The target is a bacterial protein of the gamma carbonic anhydrase family.

Target sequence: MTVMAFEGMVPRIPASVTLMPGSVVVGDVELGEGCSVWFNTVVRGDVNWIRIGNNTNIQDGAVLHVTNGAAPLRIGNGVTIGHLAMLHGCTVENHCLIGMHATVLDGAIIGEESLVAAGAVVLENTIVPPRSLVAGVPAKVRRSLSDEEVANLHRSEGNYIEYCRRFAADSAILPGRPTGEDD

The site combines strand residues R74 and K140 to S144 with neighboring loops, which offer polar N77, acidic E93 and E112, and a nonpolar patch at I127, P129 and P130. The binder is a 71-residue minibinder.

Starting design: MKKKLLKIVKFKDEKGRRVDVSFADYDGNGKADRVFVLIEEDVLQFTLDENDNIKSVRLSYDGKTKVVFED

Backbone model:
């Protein structure tokens, strides 16, 4: 993992945060307690700030970025950000799930306990009410979520806390195996 | 943890369109300061002040979003 200061701005990352190999966190970034930043994920608060609440998991290959002056990034507590998601200058409220490979653009607000479907493209300044299913390209609010669906969003938070514990208990980084290095 | 969503009212209008009206408390004072009206896939968001005056209205329609009123 790589943690970089930029122009005097140093990421604030509590000791309880898990940073997986290949993760990159730059600049004006604040992570809450118990967050996890998964393999090859980039969190870059260079031209604007990024604020992330507690127990949020940011899965493999995600990119979190901002627009200079106009669009910072705010992510709440217990949010799941799926593999390869692109979040740029938006607000994601507590306990949402952003599906893998989804895009959420500047000024969009994803209301709490909402689900953004995999591969969806949420355009700039899109309004998503709390407890919504959002899907498509461009993404639209399709329906409200059931109580069971909302419970599944909360369960995702707990699952990723447990996955981090399992990695800390029983995993290891092994040496690379480049061609011709045997001695 | 205090949830923002206070109430959601679901019905169909006279044309059979799905309508959800969501009342939310973003300020944390127990009173709605956001009202969302979802008609099928389109959303109006009303932002209210402490006296229930409308401060702004945003419309999300057909993949577009705009501010349609601002006091």
């Amino acid at each position: 993992m790589t943690v970089m200061a930029f122009e005097g701005m140093v990421p604030r990352i509590p000791a309880s945060v898990t940073l997986m190999p290949g993760s990159v966190v730059v600049g004006d970034v604040e992570l809450g307690e118990g967050c996890s930043v998964w393999f090859n994920t980039v969190v870059r608060g260079d031209v604007n700030w990024i604020r992330i609440g507690n127990n949020t998991n940011i899965q493999d290959g995600a990119v979190l970025h901002v627009t200079n002056g106009a669009a910072p990034l705010r992510i709440g507590n217990g949010v799941t950000i799926g593999h390869l998601a692109m979040l740029h200058g938006c607000t994601v409220e507590n306990h949402c799930l952003i599906g893998m490979h989804a895009t959420v653009l500047d000024g969009a607000i994803i209301g709490e306990e909402s689900l953004v479907a995999a591969g969806a493209v949420v355009l700039e300044n899109t309004i998503v009410p709390p407890r919504s299913l959002v899907a498509g390209v461009p993404a639209k609010v399709r329906r409200s979520l059931s109580d069971e669906e909302v419970a599944n969003l909360h369960r995702s938070e707990g699952n990723y806390i447990e996955y981090c514990r399992r990695f800390a208990a029983d995993s290891a980084i092994l040496p690379g195996r480049p061609t011709g290095e045997d001695d | 943890m205090k949830k923002k969503l206070l109430k959601i009212v679901k019905f169909k209008d006279e044309k059979g369109r799905r309508v959800d009206v969501s009342f939310a408390d973003y300020d944390g004072n127990g009173k709605a300061d956001r009202v969302f009206v979802l008609i099928e896939e389109d959303v109006l968001q009303f932002t209210l002040d402490e006296n229930d005056n409308i401060k702004s209205v945003r419309l999300s329609y057909d993949g577009k979003t705009k501010v349609v009123f601002e006091d």

All structures and effects described here come from a prediction model and may not reflect real binding. Each variant is made from, and compared with, the running best, which at first is the starting design.

## Variant 1: Y26H

Y26H is predicted to bind far more loosely than the running best. In a binder loop, Y26 lies against target E93 and hydrogen-bonds to it. With histidine, the model cannot place the binder reliably. The smaller, more polar ring may fill this spot poorly, so tyrosine stays.

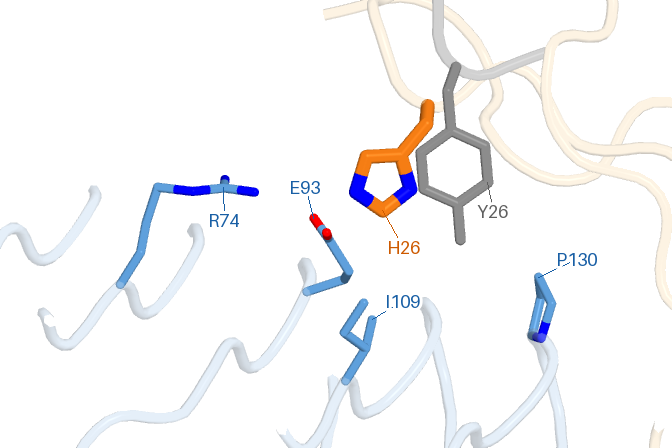
Y26H near target R74, E93, I109 and P130, with the old side chain gray, the new one orange and target residues blue. Dashes in these pictures mark polar contacts in a single prediction; the text counts only contacts that most of the models share.

## Variant 2: M1L

For M1L, predicted binding is steady. The binder's N-terminal methionine grazes target N77, N94 and H95, and leucine grazes only N94. Neither greasy side chain can hydrogen-bond to these polar neighbors. Elsewhere, binder D62 loses its salt bridge to target K140 at no evident cost. The mutation is not kept.

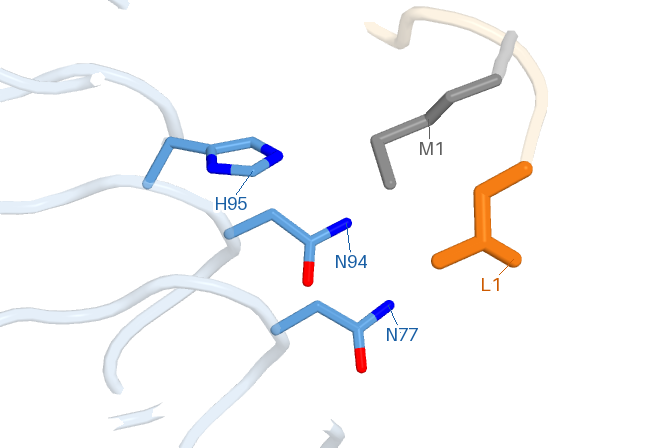
M1L near target N77, N94 and H95.

## Variant 3: I8E

With I8E, the modelled association deteriorates sharply. I8, on the binder's first strand, only brushes target S144, yet glutamate leaves no dependable complex. So slight a contact does not explain the loss, though a charge may be costly in a partly enclosed spot. I8 stays.

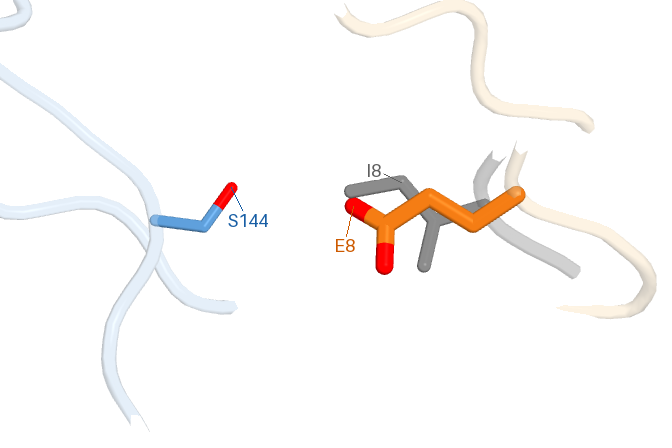
I8E near target S144.

## Variant 4: K10H+Q45L

K10H+Q45L is predicted to be indistinguishable from the running best. Histidine on binder strand 1 skims target S144 as lysine did, and leucine on strand 4 rests on target I127 as glutamine did. Binder Y26 loses its hydrogen bond to target E93, which suggests that this bond is dispensable. Neither mutation is kept.

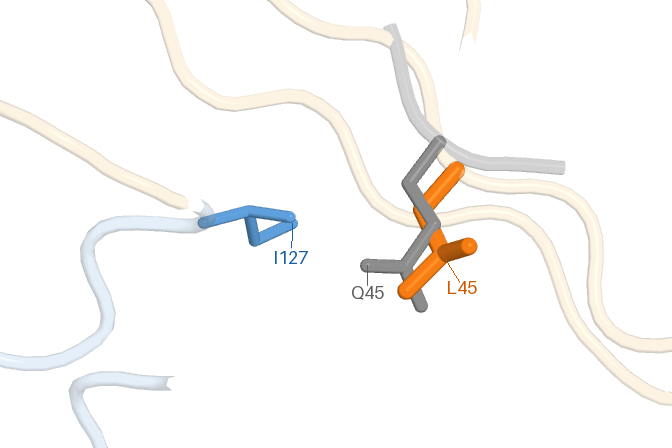
Q45L beside target I127.

## Variant 5: M1Q

For M1Q, predicted binding is higher. Where methionine made only glancing contact, the glutamine amide hydrogen-bonds to target N77, plausibly a better match for this polar loop. Binder L5 also gains a backbone hydrogen bond to target E112, while binder Y26 lets go of target E93. This becomes the running best.

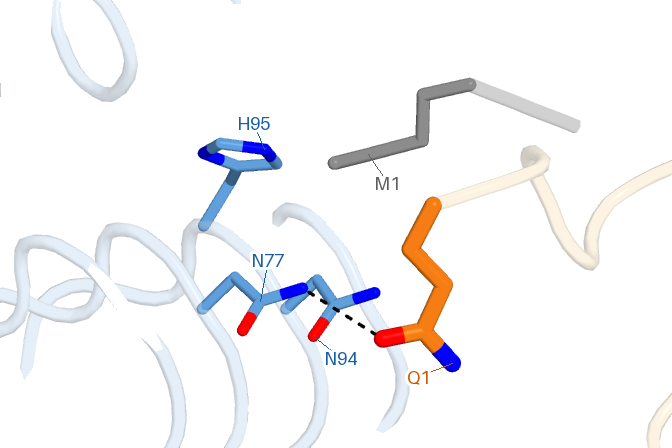
M1Q near target N77, N94 and H95.

## Variant 6: F36E+L59D

With F36E+L59D, the predicted association collapses. F36, on binder strand 3, covers target I127, P129 and P130, and L59 on strand 5 just reaches I127. The variant has no convincing bound arrangement. Carboxylates are poor partners for a nonpolar patch, though the two effects cannot be separated. Both mutations are dropped.

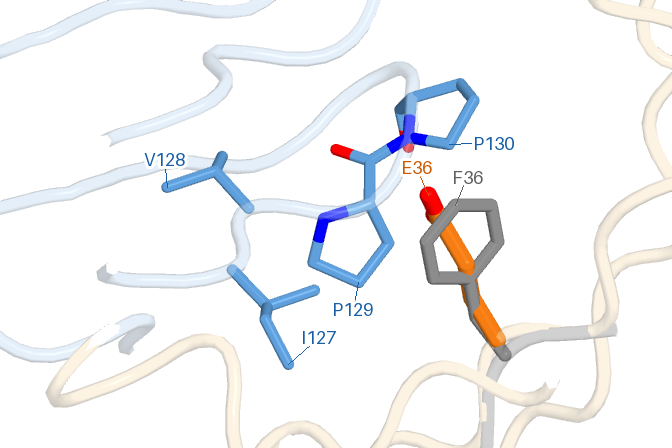
F36E near target I127, V128, P129 and P130.

## Variant 7: Q1N+L59F

Q1N+L59F is expected to bind about as well as the running best. The binder's shorter amide still hydrogen-bonds to target N77, and phenylalanine, like leucine, hardly reaches target I127. Each mutation preserves the chemistry of its position, and neither is carried forward.

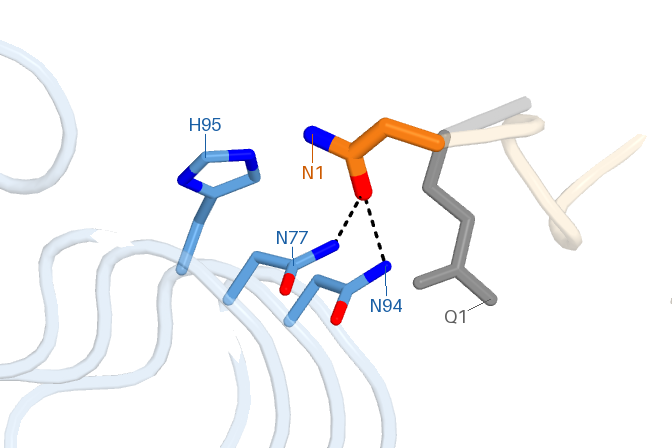
Q1N near target N77, N94 and H95.

## Variant 8: Q1N+D62R

For Q1N+D62R, predicted binding is lower. Binder N1 again holds target N77, but arginine in the binder loop at 62 gives up the aspartate's salt bridge to target K140. Since Q1N was tolerated alongside L59F, D62R is the likelier cause. The bridge vanished harmlessly with M1L, so the trouble may be a positive charge near lysine. Both are discarded.

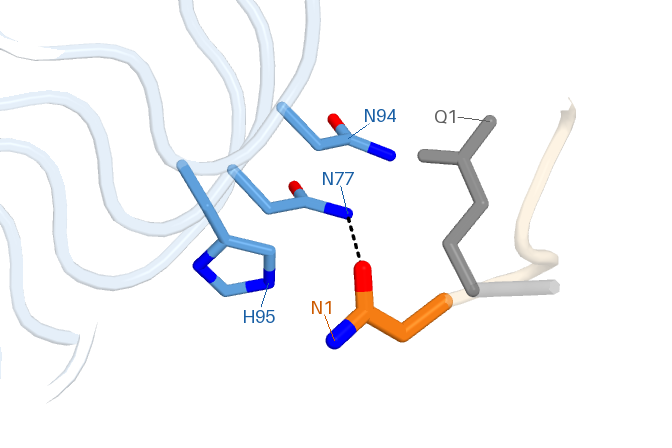
Q1N with target N77, N94 and H95.

## Variant 9: K10E+E40A

With K10E+E40A, the modelled association seems to deteriorate. Binder position 10 loses its faint contact with target S144. In a binder loop, E40 grazes target V141 and R142, whereas alanine grazes only V141. Removing an acid near arginine could matter, but these marginal contacts do not settle the cause. The running best stands.

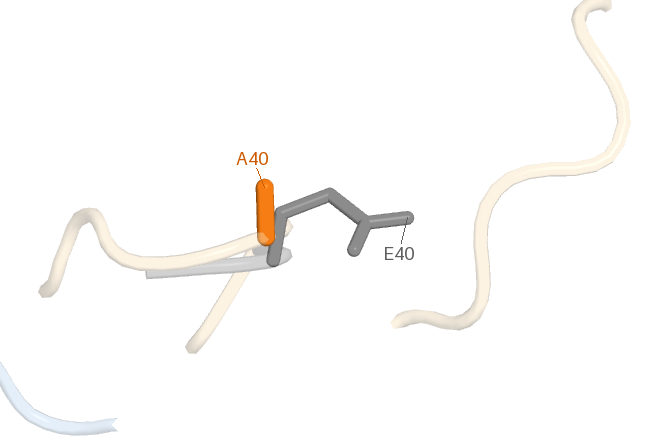
E40A, with no target residue close enough to be drawn.

## Variant 10: R18D+G63V

R18D+G63V is predicted to be far looser than the running best. R18, on binder strand 2, lightly touches target R142 and R143, while G63 sits in a loop close to target L123, T126 and P138 to K140. No reliable complex emerges. Valine may crowd the loop or restrict its backbone, and the charge reversal may contribute. Neither is kept.

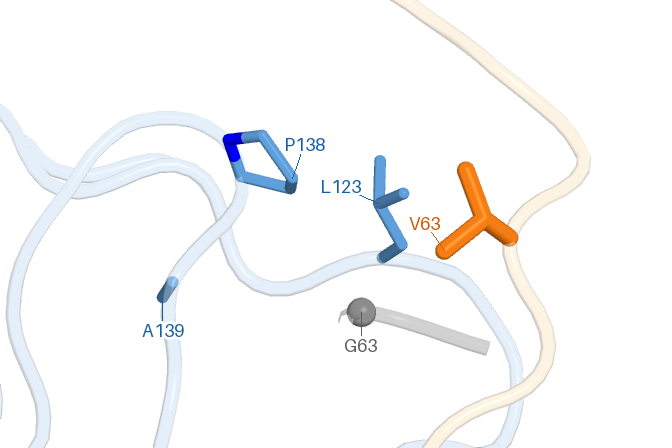
G63V near target L123, P138 and A139.

## Variant 11: L38M+E41L

For L38M+E41L, predicted binding is much lower. L38, on binder strand 3, lies against target V141 and R143, and the binder's loop residue E41 forms a salt bridge with target R142. The mutated binder finds no trustworthy position. Leucine cannot pair with the arginine's charge, and methionine may fit differently, so either could be responsible. L38 and E41 remain.

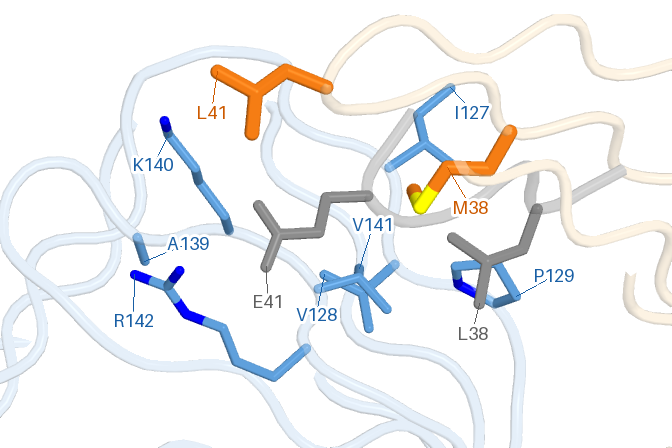
L38M+E41L near target I127 to P129 and A139 to R142.

## Variant 12: L5F

With L5F, the modelled association weakens. In the binder's N-terminal loop, phenylalanine keeps leucine's backbone hydrogen bond to target E112 and its packing against target P130 and R131. These unchanged contacts do not explain the decline, and the variant is set aside.

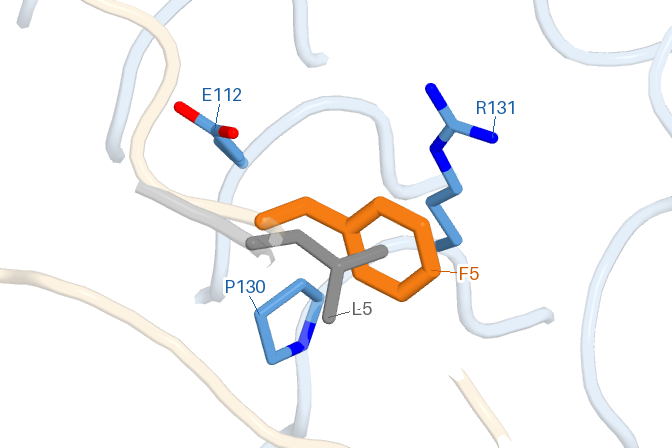
L5F near target E112, P130 and R131.

## Variant 13: L5F+S60Q

L5F+S60Q is expected to be tighter than the running best. Binder F5 makes the same contacts as leucine. On binder strand 5, serine merely rests on target I127, whereas the longer glutamine also hydrogen-bonds to its backbone, and binder R58 now leans on I127 too. Because L5F alone was unfavorable, the gain points to S60Q, at least in this pairing. Both mutations enter the running best.

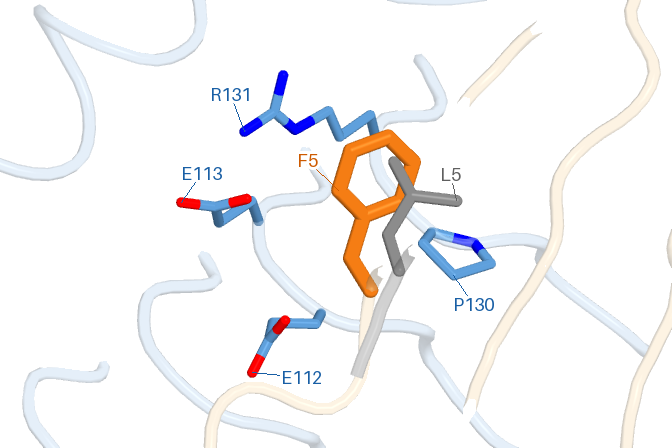
L5F near target E112, E113, P130 and R131.

## Variant 14: I8M+D71N

For I8M+D71N, predicted binding is higher. Methionine on binder strand 1 settles against target S144, which isoleucine only brushed. A flexible, uncharged side chain may suit this spot, consistent with the I8E result. The binder's C-terminal residue makes no lasting contact either way, but D71N removes a charge, so I8M cannot take sole credit. Both are carried forward.

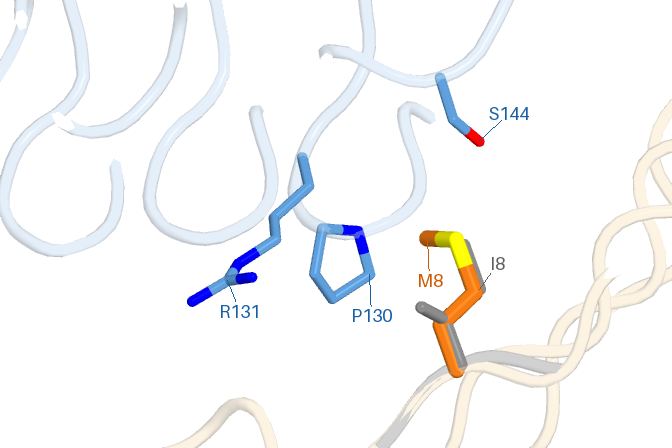
I8M near target P130, R131 and S144.

## Variant 15: L38Y+V43F

With L38Y+V43F, the predicted association deteriorates severely. Binder L38 and V43, on strands 3 and 4, both press on target V141, with L38 also meeting target R143 and V43 meeting target P129. With aromatic rings here, the model finds no credible docking, perhaps because the space is already filled. The smaller residues stay.

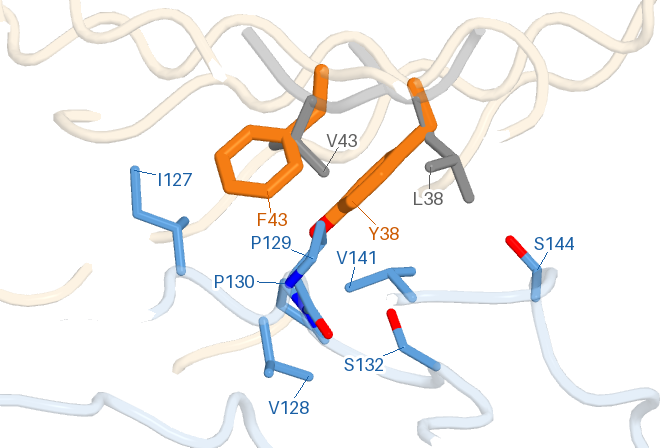
L38Y+V43F near target I127 to P130, S132, V141 and S144.

## Variant 16: K4S

K4S is predicted to bind more tightly than the running best. In the binder's N-terminal loop, K4 forms a salt bridge with target E93 but also sits near the positive target R74. Serine removes that likely repulsion, hydrogen-bonds to target E93 and E112, and keeps the backbone bond to E112. Binder K2 gains a backbone hydrogen bond to target N94, and binder Y26 settles on target E93 and I109. This becomes the running best.

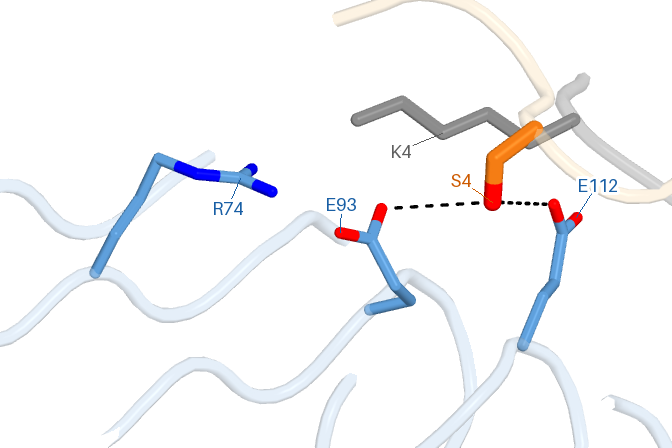
K4S among target R74, E93 and E112.

## Variant 17: K3R+D20Q

For K3R+D20Q, predicted binding is lower. Arginine in the binder's N-terminal loop rests on target E112, which lysine only grazed, and glutamine on strand 2 keeps aspartate's hydrogen bond to target S144. However, binder M8 shifts from target S144 to R131, and binder L38 loses target R143. That rearrangement may be the cost, though it cannot be assigned to either mutation. Neither is kept.

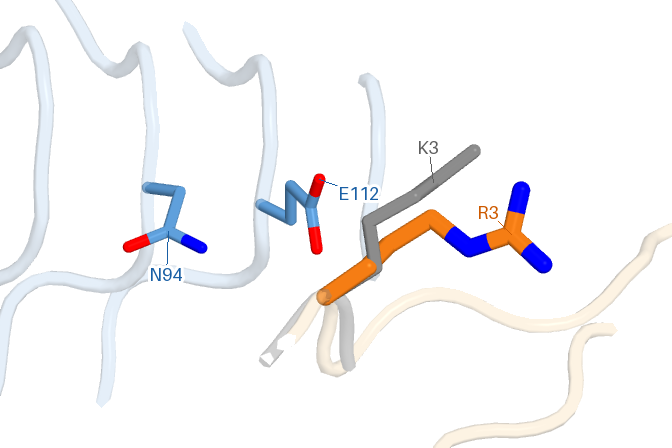
K3R near target N94 and E112.

## What the target wants

The best design overall is variant 16, carrying M1Q+K4S+L5F+I8M+S60Q+D71N. It has a confidently modelled interface and is predicted to bind far better than the start.

Final design: QKKSFLKMVKFKDEKGRRVDVSFADYDGNGKADRVFVLIEEDVLQFTLDENDNIKSVRLQYDGKTKVVFEN

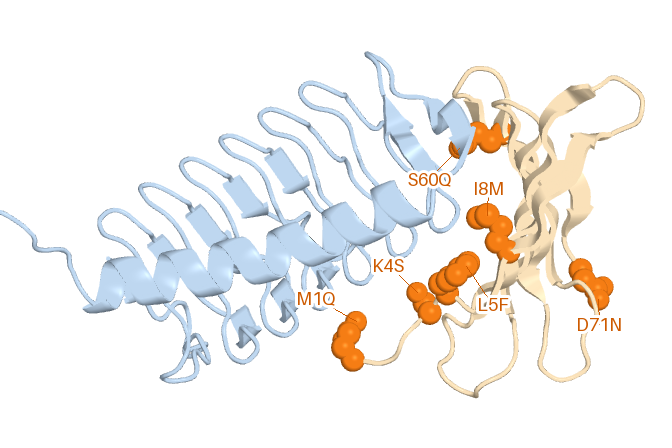
The final complex, with the target pale blue, the binder pale orange and the side chains that differ from the start as orange spheres.

The predictions favor a nonpolar center, with binder F36 over target I127, P129 and P130, and moderately sized L38 and V43 against target V141. Around it, they favor well-placed, neutral hydrogen-bonding groups: an amide at binder position 1 for target N77, serine at 4 for target E93 and E112, and glutamine at 60 for the backbone of target I127. The best design also keeps acids at binder 41 and 62, facing target R142 and K140, along with tyrosine at 26 and an uncharged methionine at 8. F5 is retained without evidence that it helps.

The predictions disfavor histidine at binder 26, glutamate at 8, and positive charge near target R74 or, probably, K140. Paired mutations also warn, less specifically, against acids facing the nonpolar patch, aromatic bulk at binder 38 and 43, and replacing binder R18 and G63 together.